The site to be bound on this DinB family protein from Arcicella poses a mixed chemical problem. Clustered histidines and positively charged arginines lie close to exposed aromatic side chains, so a partner must satisfy polar groups while covering greasy ones. The starting design, a 64-residue minibinder, meets it with an acidic loop followed by two helices. Every structure and effect described here is computed, and none is measured.

Target sequence: MTLEQLQYPVGKWAAKENYSSEEIQANIAEVLAYATKFKELTQNLSEEDLEKTYREGSWTIRQVIHHVADTHLWHFIRIKQALTEENPAGVFGNVNALAVLPDTQKAPIEDSLQMIESTHKRYAYVFSNIPASDYGRTYYHPFRQINVTVPQALDMTVWHSRHHYGHILIALGFSI

Starting binder: QKLPRSDDDDYSLEFAIERLEERIAELAELEAAGKGDSEEGKEVRAKIVELIEIIIRLMKALLR

The two are predicted to dock like this:
Amino acid sequence: MTLEQLQYPVGKWAAKENYSSEEIQANIAEVLAYATKFKELTQNLSEEDLEKTYREGSWTIRQVIHHVADTHLWHFIRIKQALTEENPAGVFGNVNALAVLPDTQKAPIEDSLQMIESTHKRYAYVFSNIPASDYGRTYYHPFRQINVTVPQALDMTVWHSRHHYGHILIALGFSI
Amino acid sequence: QKLPRSDDDDYSLEFAIERLEERIAELAELEAAGKGDSEEGKEVRAKIVELIEIIIRLMKALLR
């Protein structure tokens, strides 16, 4: 695999201008499927496996799992910000610094797998229960410097799930 | 201890630097077209300042 393929196993995310009903429903189903996919792949990994990396100098599988758990809380809060405020700046933090905290480096993964499960179920519930008139609501993404619509935020979370799931597959030696 | 690479485009330092490089290239293109002082040029400059502030904030946390 090239360096680019190791960094971005499913490519980079790009905002689509419009999503069909079918695309939104497929994304809701996929974010809900990702409630358990990380657990199914990783819950029985050894400590040796959890220390594997998907490329030289990258995060370990353990760090990737904790990162997904932490940042998908932000994804969940950002869509609720969009639904309750007028284009607020989305919550963000320092993922580079988070990755070297003691829990991200060394904690057992079970609690983070449970966080991912609960967060994704709640996320899917929100999207299944808002009116289409709310799909035009936005939050501001300060790193991407765009206004992110509600359907775009859903698509970004699906992409981010595939992205890091792909990193774990590579680290375990599986084909993408 | 070494700082591992994130390969994350959701609030990573690496992503913020990439975005900054893109904005600098955008401004250079506008300046070459005589549009550096246009509303579009002012907007790109504001985006550059925003990314610099984010990058400084992230780097300060990492240097502690």
């Amino acid at each position: 695999m090239t360096l680019e393929q190791l960094q971005y196993p499913v490519g980079k995310w790009a905002a689509k201008e419009n999503y069909s009903s079918e695309e939104i429903q497929a994304n809701i189903a996929e974010v809900l499927a990702y409630a358990t996919k990380f657990k199914e792949l990783t819950q029985n990994l050894s400590e040796e496996d959890l220390e594997k990396t998907y490329r030289e100098g990258s995060w370990t599988i353990r760090q990737v799992i904790h990162h997904v758990a932490d940042t998908h809380l932000w994804h969940f809060i950002r869509i609720k910000q969009a639904l309750t405020e007028e284009n607020p700046a989305g919550v963000f933090g320092n993922v580079n610094a988070l990755a070297v905290l003691p829990d991200t480096q060394k904690a057992p993964i079970e609690d983070s797998l449970q966080m991912i499960e609960s967060t994704h179920k709640r996320y899917a519930y929100v999207f299944s229960n808002i009116p289409a008139s709310d799909y035009g609501r936005t939050y501001y993404h300060p790193f991407r410097q765009i206004n992110v619509t509600v359907p775009q935020a859903l698509d970004m979370t699906v992409w981010h799930s595939r992205h890091h799931y792909g990193h774990i597959l590579i680290a375990l030696g599986f084909s993408i | 201890q070494k700082l591992p690479r994130s390969d994350d485009d959701d609030y990573s330092l690496e992503f913020a630097i990439e975005r900054l490089e893109e904005r600098i290239a955008e401004l250079a293109e506008l300046e070459a077209a005589g549009k550096g002082d246009s509303e579009e040029g002012k907007e790109v400059r504001a985006k550059i300042v925003e990314l610099i502030e984010i990058i400084i904030r992230l780097m300060k946390a990492l240097l502690r």

All edits are to the binder, and each round is compared with the parent sequence, the best design up to that point.

## Round 1: Y11D

Loop residue Y11 lies against target W74, R78 and V95 and hydrogen-bonds to R78. With aspartate there, computed binding holds about level, and the parent sequence stays. D11 forms a salt bridge with R78, which may offset the lost aromatic contact.

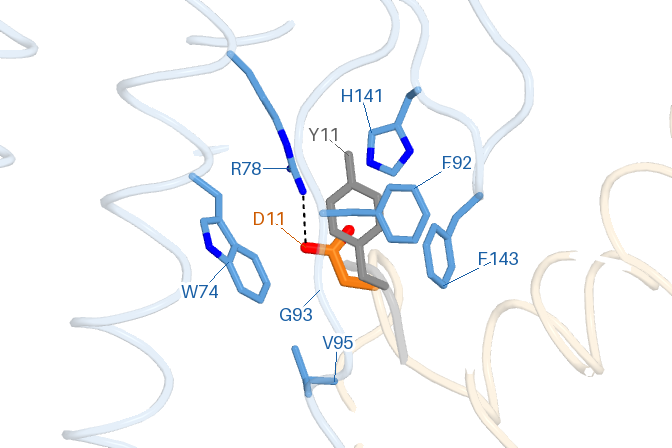
Y11D near target W74, R78 and V95, with the old side chain gray, the new one orange and target residues blue. These views use one predicted model apiece and draw its polar contacts as dashes; a bond that most other predictions lack is treated as absent in the text.

## Round 2: R5H/R57I

Loop residue R5 sits beside the like-charged target R55 and pairs its backbone with target G57 and W59, while R57, in helix 2, touches target F92. Changing both is expected to hurt, so neither edit is kept. H5 hydrogen-bonds to R55 but loses the backbone pairing, and I57 finds no lasting partner. Either loss could be responsible.

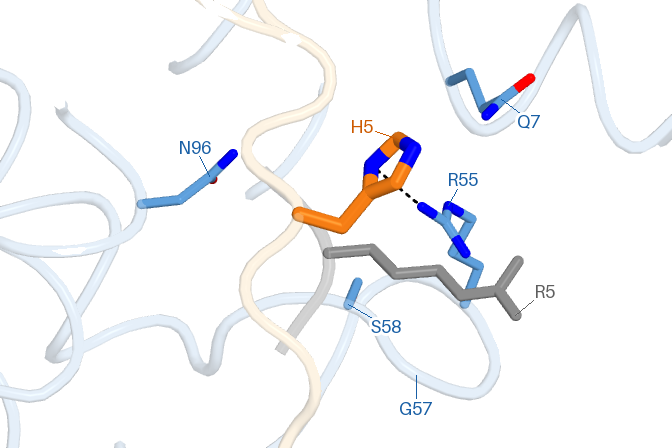
R5H beside target R55, G57 and S58.

## Round 3: R19M

In helix 1, R19 only grazes target F143. Computed binding goes up with methionine, and this becomes the parent sequence. M19 rests against target R144, plausibly because a neutral chain can approach where another arginine is repelled. The gain comes despite binder D9 losing its salt bridge to R144.

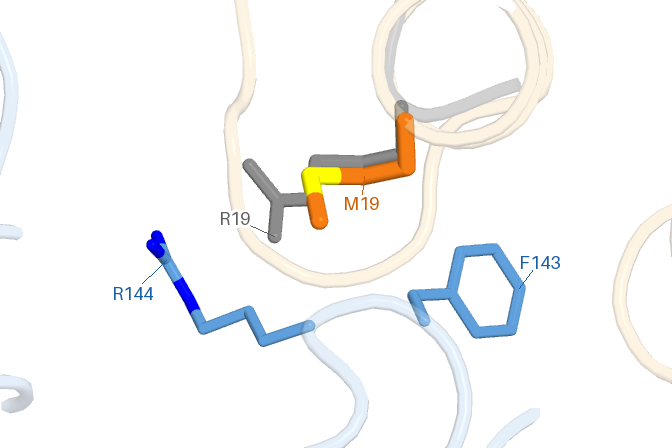
R19M next to target F143 and R144.

## Round 4: D8E/M19R

Loop residue D8 hydrogen-bonds to target H67, H160 and H164, and M19 leans on target R144. The variant is expected to be a weaker binder and is dropped. E8 keeps the histidine bonds, whereas R19 loses the R144 contact. Undoing round 3 may be explanation enough, leaving the effect of glutamate uncertain.

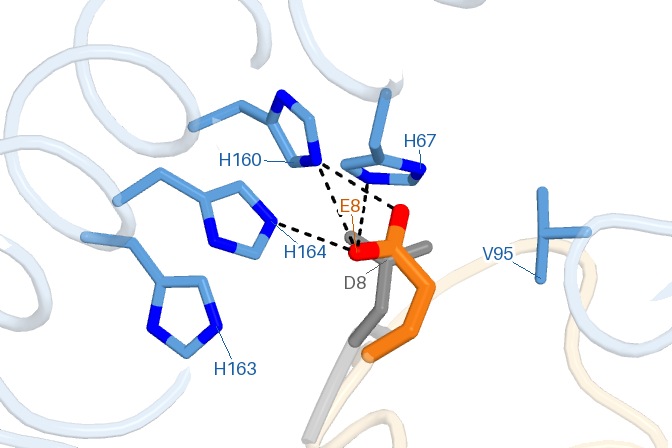
D8E at target H67, H160 and H164.

## Round 5: D7K/F15M/E50K

In the loop, D7 hydrogen-bonds to target Q7 and Y54 and forms a salt bridge with R55. F15, in helix 1, covers target F143 and R144, while E50, in helix 2, hydrogen-bonds to target Y140 and Q145. Computed binding goes down sharply, and the edits are discarded. No reliable bound arrangement emerges. Reversing two charges near an arginine-bearing surface is a plausible cause, though no single edit can be blamed.

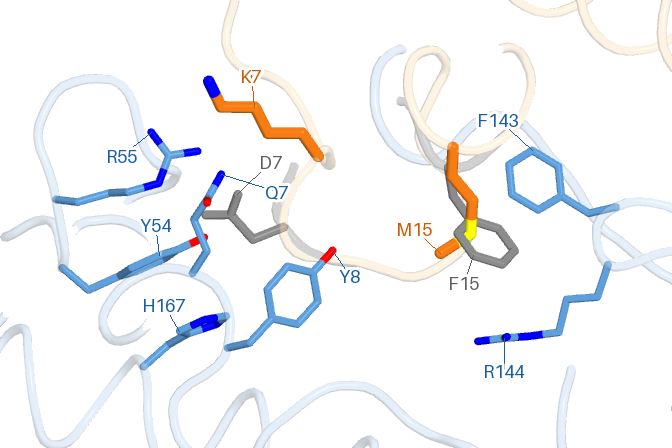
D7K and F15M with target Q7, Y54, R55, F143 and R144.

## Round 6: R5P

R5 touches target R55 and G57, with a backbone hydrogen bond to the latter. Proline leaves predicted binding essentially unchanged and is not adopted. P5 nestles against target R55, G57 and S58. It cannot donate a backbone hydrogen bond, but relief of charge repulsion may compensate.

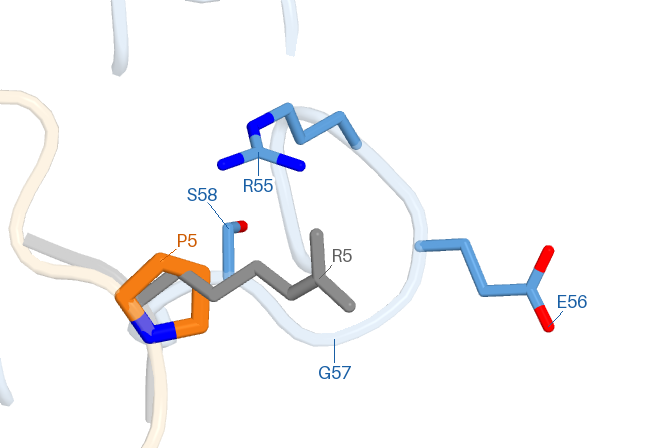
R5P along target R55, E56, G57 and S58.

## Round 7: R5K/Y11G/L58M

R5 still borders target R55, and Y11 now contacts target R78, F92 and H141 through F143. L58, in helix 2, touches target N94 and F143. Together the edits are predicted to boost binding, and all enter the parent sequence. K5 and M58 largely preserve the old contacts, while G11 makes a backbone hydrogen bond with target V95. Shedding the ring may let the loop settle closer, but the credit cannot be divided.

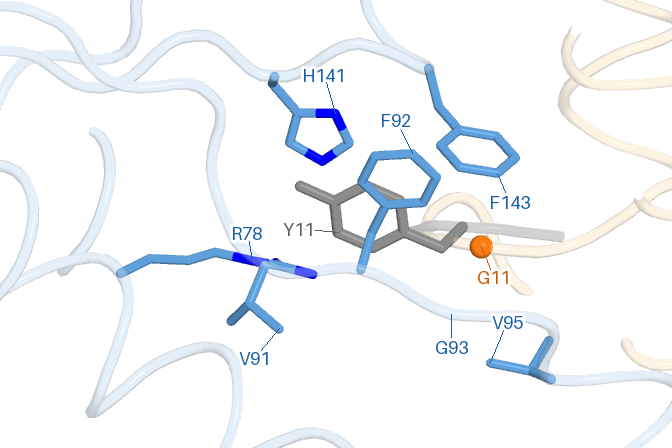
Y11G among target R78, F92, V95 and F143.

## Round 8: D8G/G11D

D8 holds target H67, H160 and H164, and G11 meets target V95 through its backbone. This pair is expected to help and is carried forward. G8 makes only glancing contact, but neighbouring D9 takes over the histidine bonds. D11 forms a salt bridge with target R78 and fits against F92, V95 and F143. The loop probably benefits from rearranging so that both the histidines and R78 receive a carboxylate.

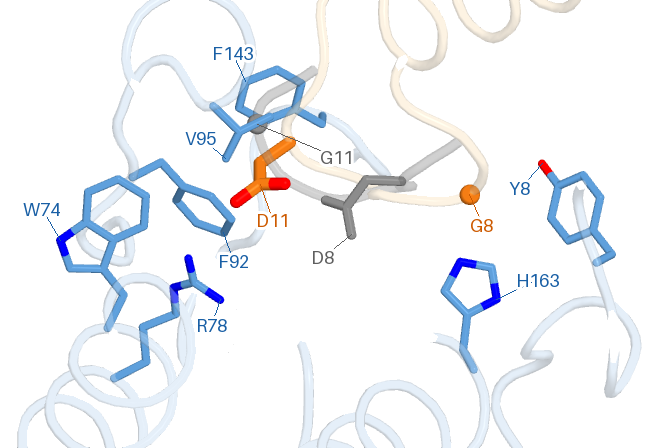
G11D and D8G with target Y8, R78, F92, V95 and H163.

## Round 9: L3I/D9T/E50I

Loop residue L3 brushes target N96 and V100, D9 bonds to the target histidines, and E50 to target Y140 and Q145. The combination is predicted to diminish binding greatly and is set aside. I3 remains marginal, T9 keeps H67 but loses H160 and H164, and I50 cannot hydrogen-bond through its side chain. Removing the carboxylates is the likely cost, in unknown shares.

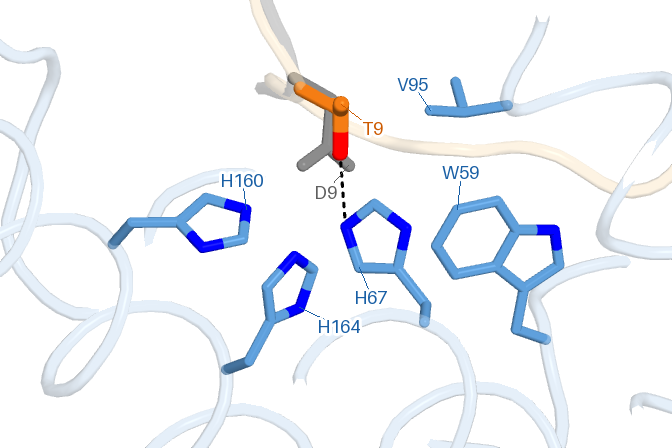
D9T facing target H67, H160 and H164.

## Round 10: D7F

D7 ties together target Q7, Y54 and R55 through hydrogen bonds and a salt bridge. Computed binding goes down with phenylalanine, so aspartate stays. F7 spreads across these residues and target G57 and S58, keeping a backbone bond to H163, while binder K5 loses its backbone bond to G57. Broader contact apparently cannot replace the polar interactions.

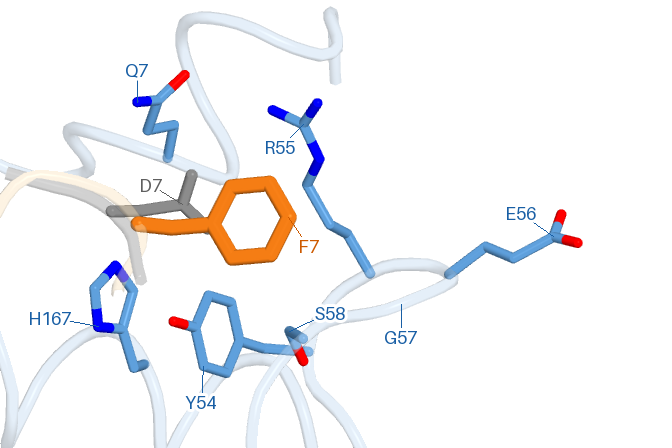
D7F beside target Q7, Y54 and R55.

## Round 11: L3K/D10Q

L3 is on the fringe of the interface, whereas loop residue D10 hydrogen-bonds to target H141 and pairs its charge with R144. A weaker binder is expected, and the parent sequence stands. K3 makes no stable contact. Q10 hydrogen-bonds to R144 but gives up the salt bridge and H141, which seems the likelier cause.

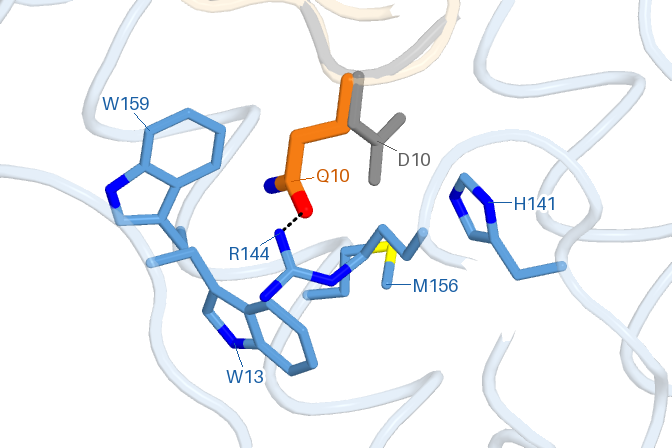
D10Q near target H141 and R144.

## Round 12: K5P

K5 lies against target R55 and bonds to the backbone of target G57. Proline makes little difference to computed binding, so lysine remains. P5 only skims this target loop, and binder L3 gains contact with target V100. As in round 6, a positive side chain looks dispensable here.

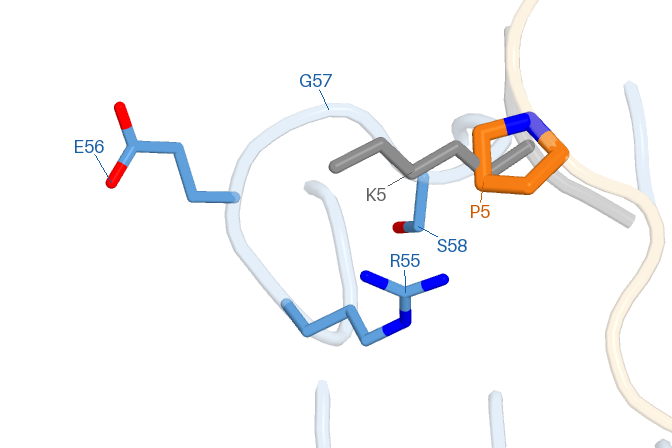
K5P along target R55, G57 and S58.

## Round 13: K5P/D11Y

K5 again starts against target R55 and G57, with D11 salt-bridged to target R78. The pair is expected to hurt and is not retained. P5 touches target R55 and S58, while Y11 hydrogen-bonds to R78 and contacts F92, H141 and F143. Since K5P alone is neutral, D11Y is the probable cause. The two residues tie in round 1, so the preference for aspartate may depend on the rearranged loop.

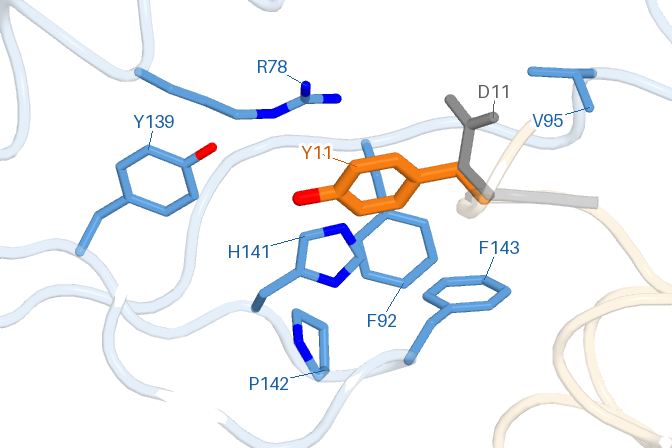
D11Y among target R78, F92, H141 and F143.

## Round 14: L51A

L51, in helix 2, rests on target Q145. Trimming it to alanine is predicted to diminish binding, and leucine is kept. A51 scarcely reaches Q145, suggesting that nonpolar bulk is useful even against a polar residue.

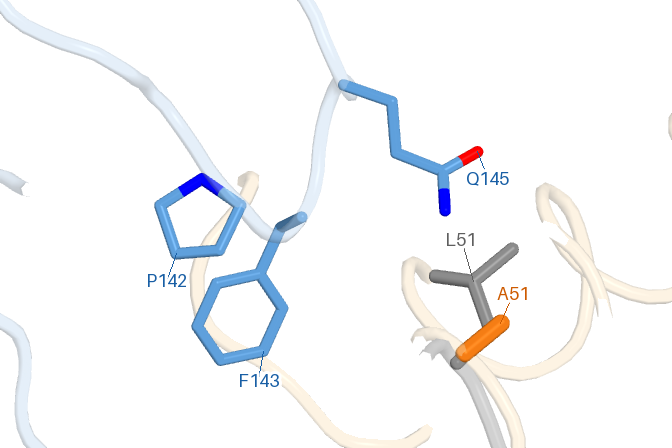
L51A near target P142, F143 and Q145.

## Round 15: E14M/L62I

E14, in helix 1, hydrogen-bonds to target N96, and L62, late in helix 2, touches target N96 and A97. Computed binding hardly moves, leaving the parent sequence in place. M14 has no consistent partner and I62 makes only light contact, so these interactions probably contribute little.

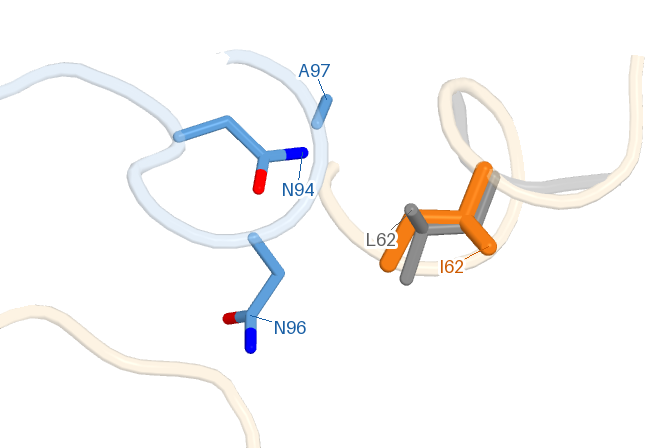
L62I by target N94, N96 and A97.

## Round 16: M19L/E50L

M19 contacts target R144, while E50 hydrogen-bonds to target Y140 and Q145 and touches P142. The result is expected to be a much weaker binder and is rejected. L19 still reaches R144 and adds Q145, but L50 loses the hydrogen bonds and nearly all contact. E50L is the stronger suspect, though it is not tested alone.

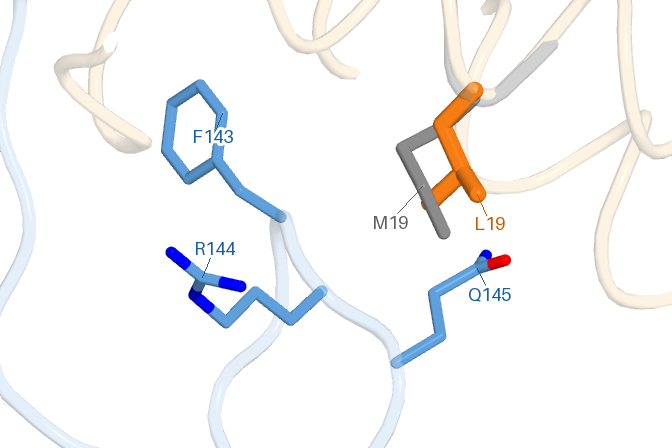
M19L against target F143, R144 and Q145.

## What the target wants

The best design comes from round 8. It carries R5K/D8G/Y11D/R19M/L58M and is predicted to bind far better than the start, with a confidently modelled interface.

Final binder: QKLPKSDGDDDSLEFAIEMLEERIAELAELEAAGKGDSEEGKEVRAKIVELIEIIIRMMKALLR

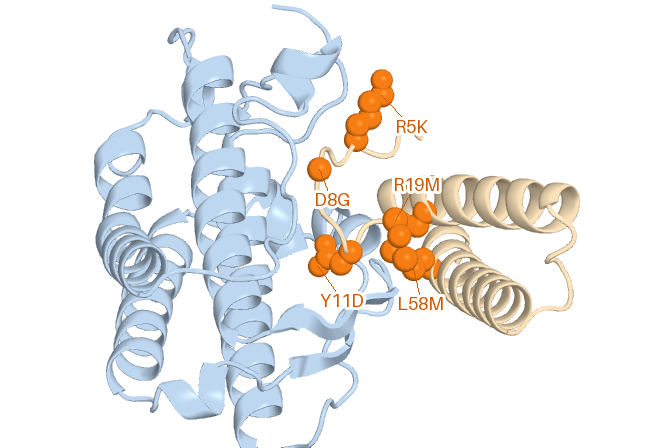
The final complex, with the target pale blue, the binder pale orange and side chains that differ from the start as orange spheres.

The predictions favor an acidic binder loop: D7 for target Q7, Y54 and R55, D9 for target H67, H160 and H164, D10 for target H141 and R144, and D11 for target R78. In the final loop, glycine at position 8 accompanies this arrangement. They also favor keeping binder E50 opposite target Y140 and Q145. Every variant lacking it suffers a large predicted loss, although each carries other edits.

On the helices, the predictions favor methionine over arginine at binder position 19 and leucine over alanine at 51. Binder F15, A16, I54 and M58 provide nonpolar cover for target F143, though their separate contributions are untested. Binder position 5 tolerates proline, and 14 and 62 appear forgiving. The changes to avoid are positive charge facing target R144, and neutral or basic replacements for the carboxylates that anchor the final interface.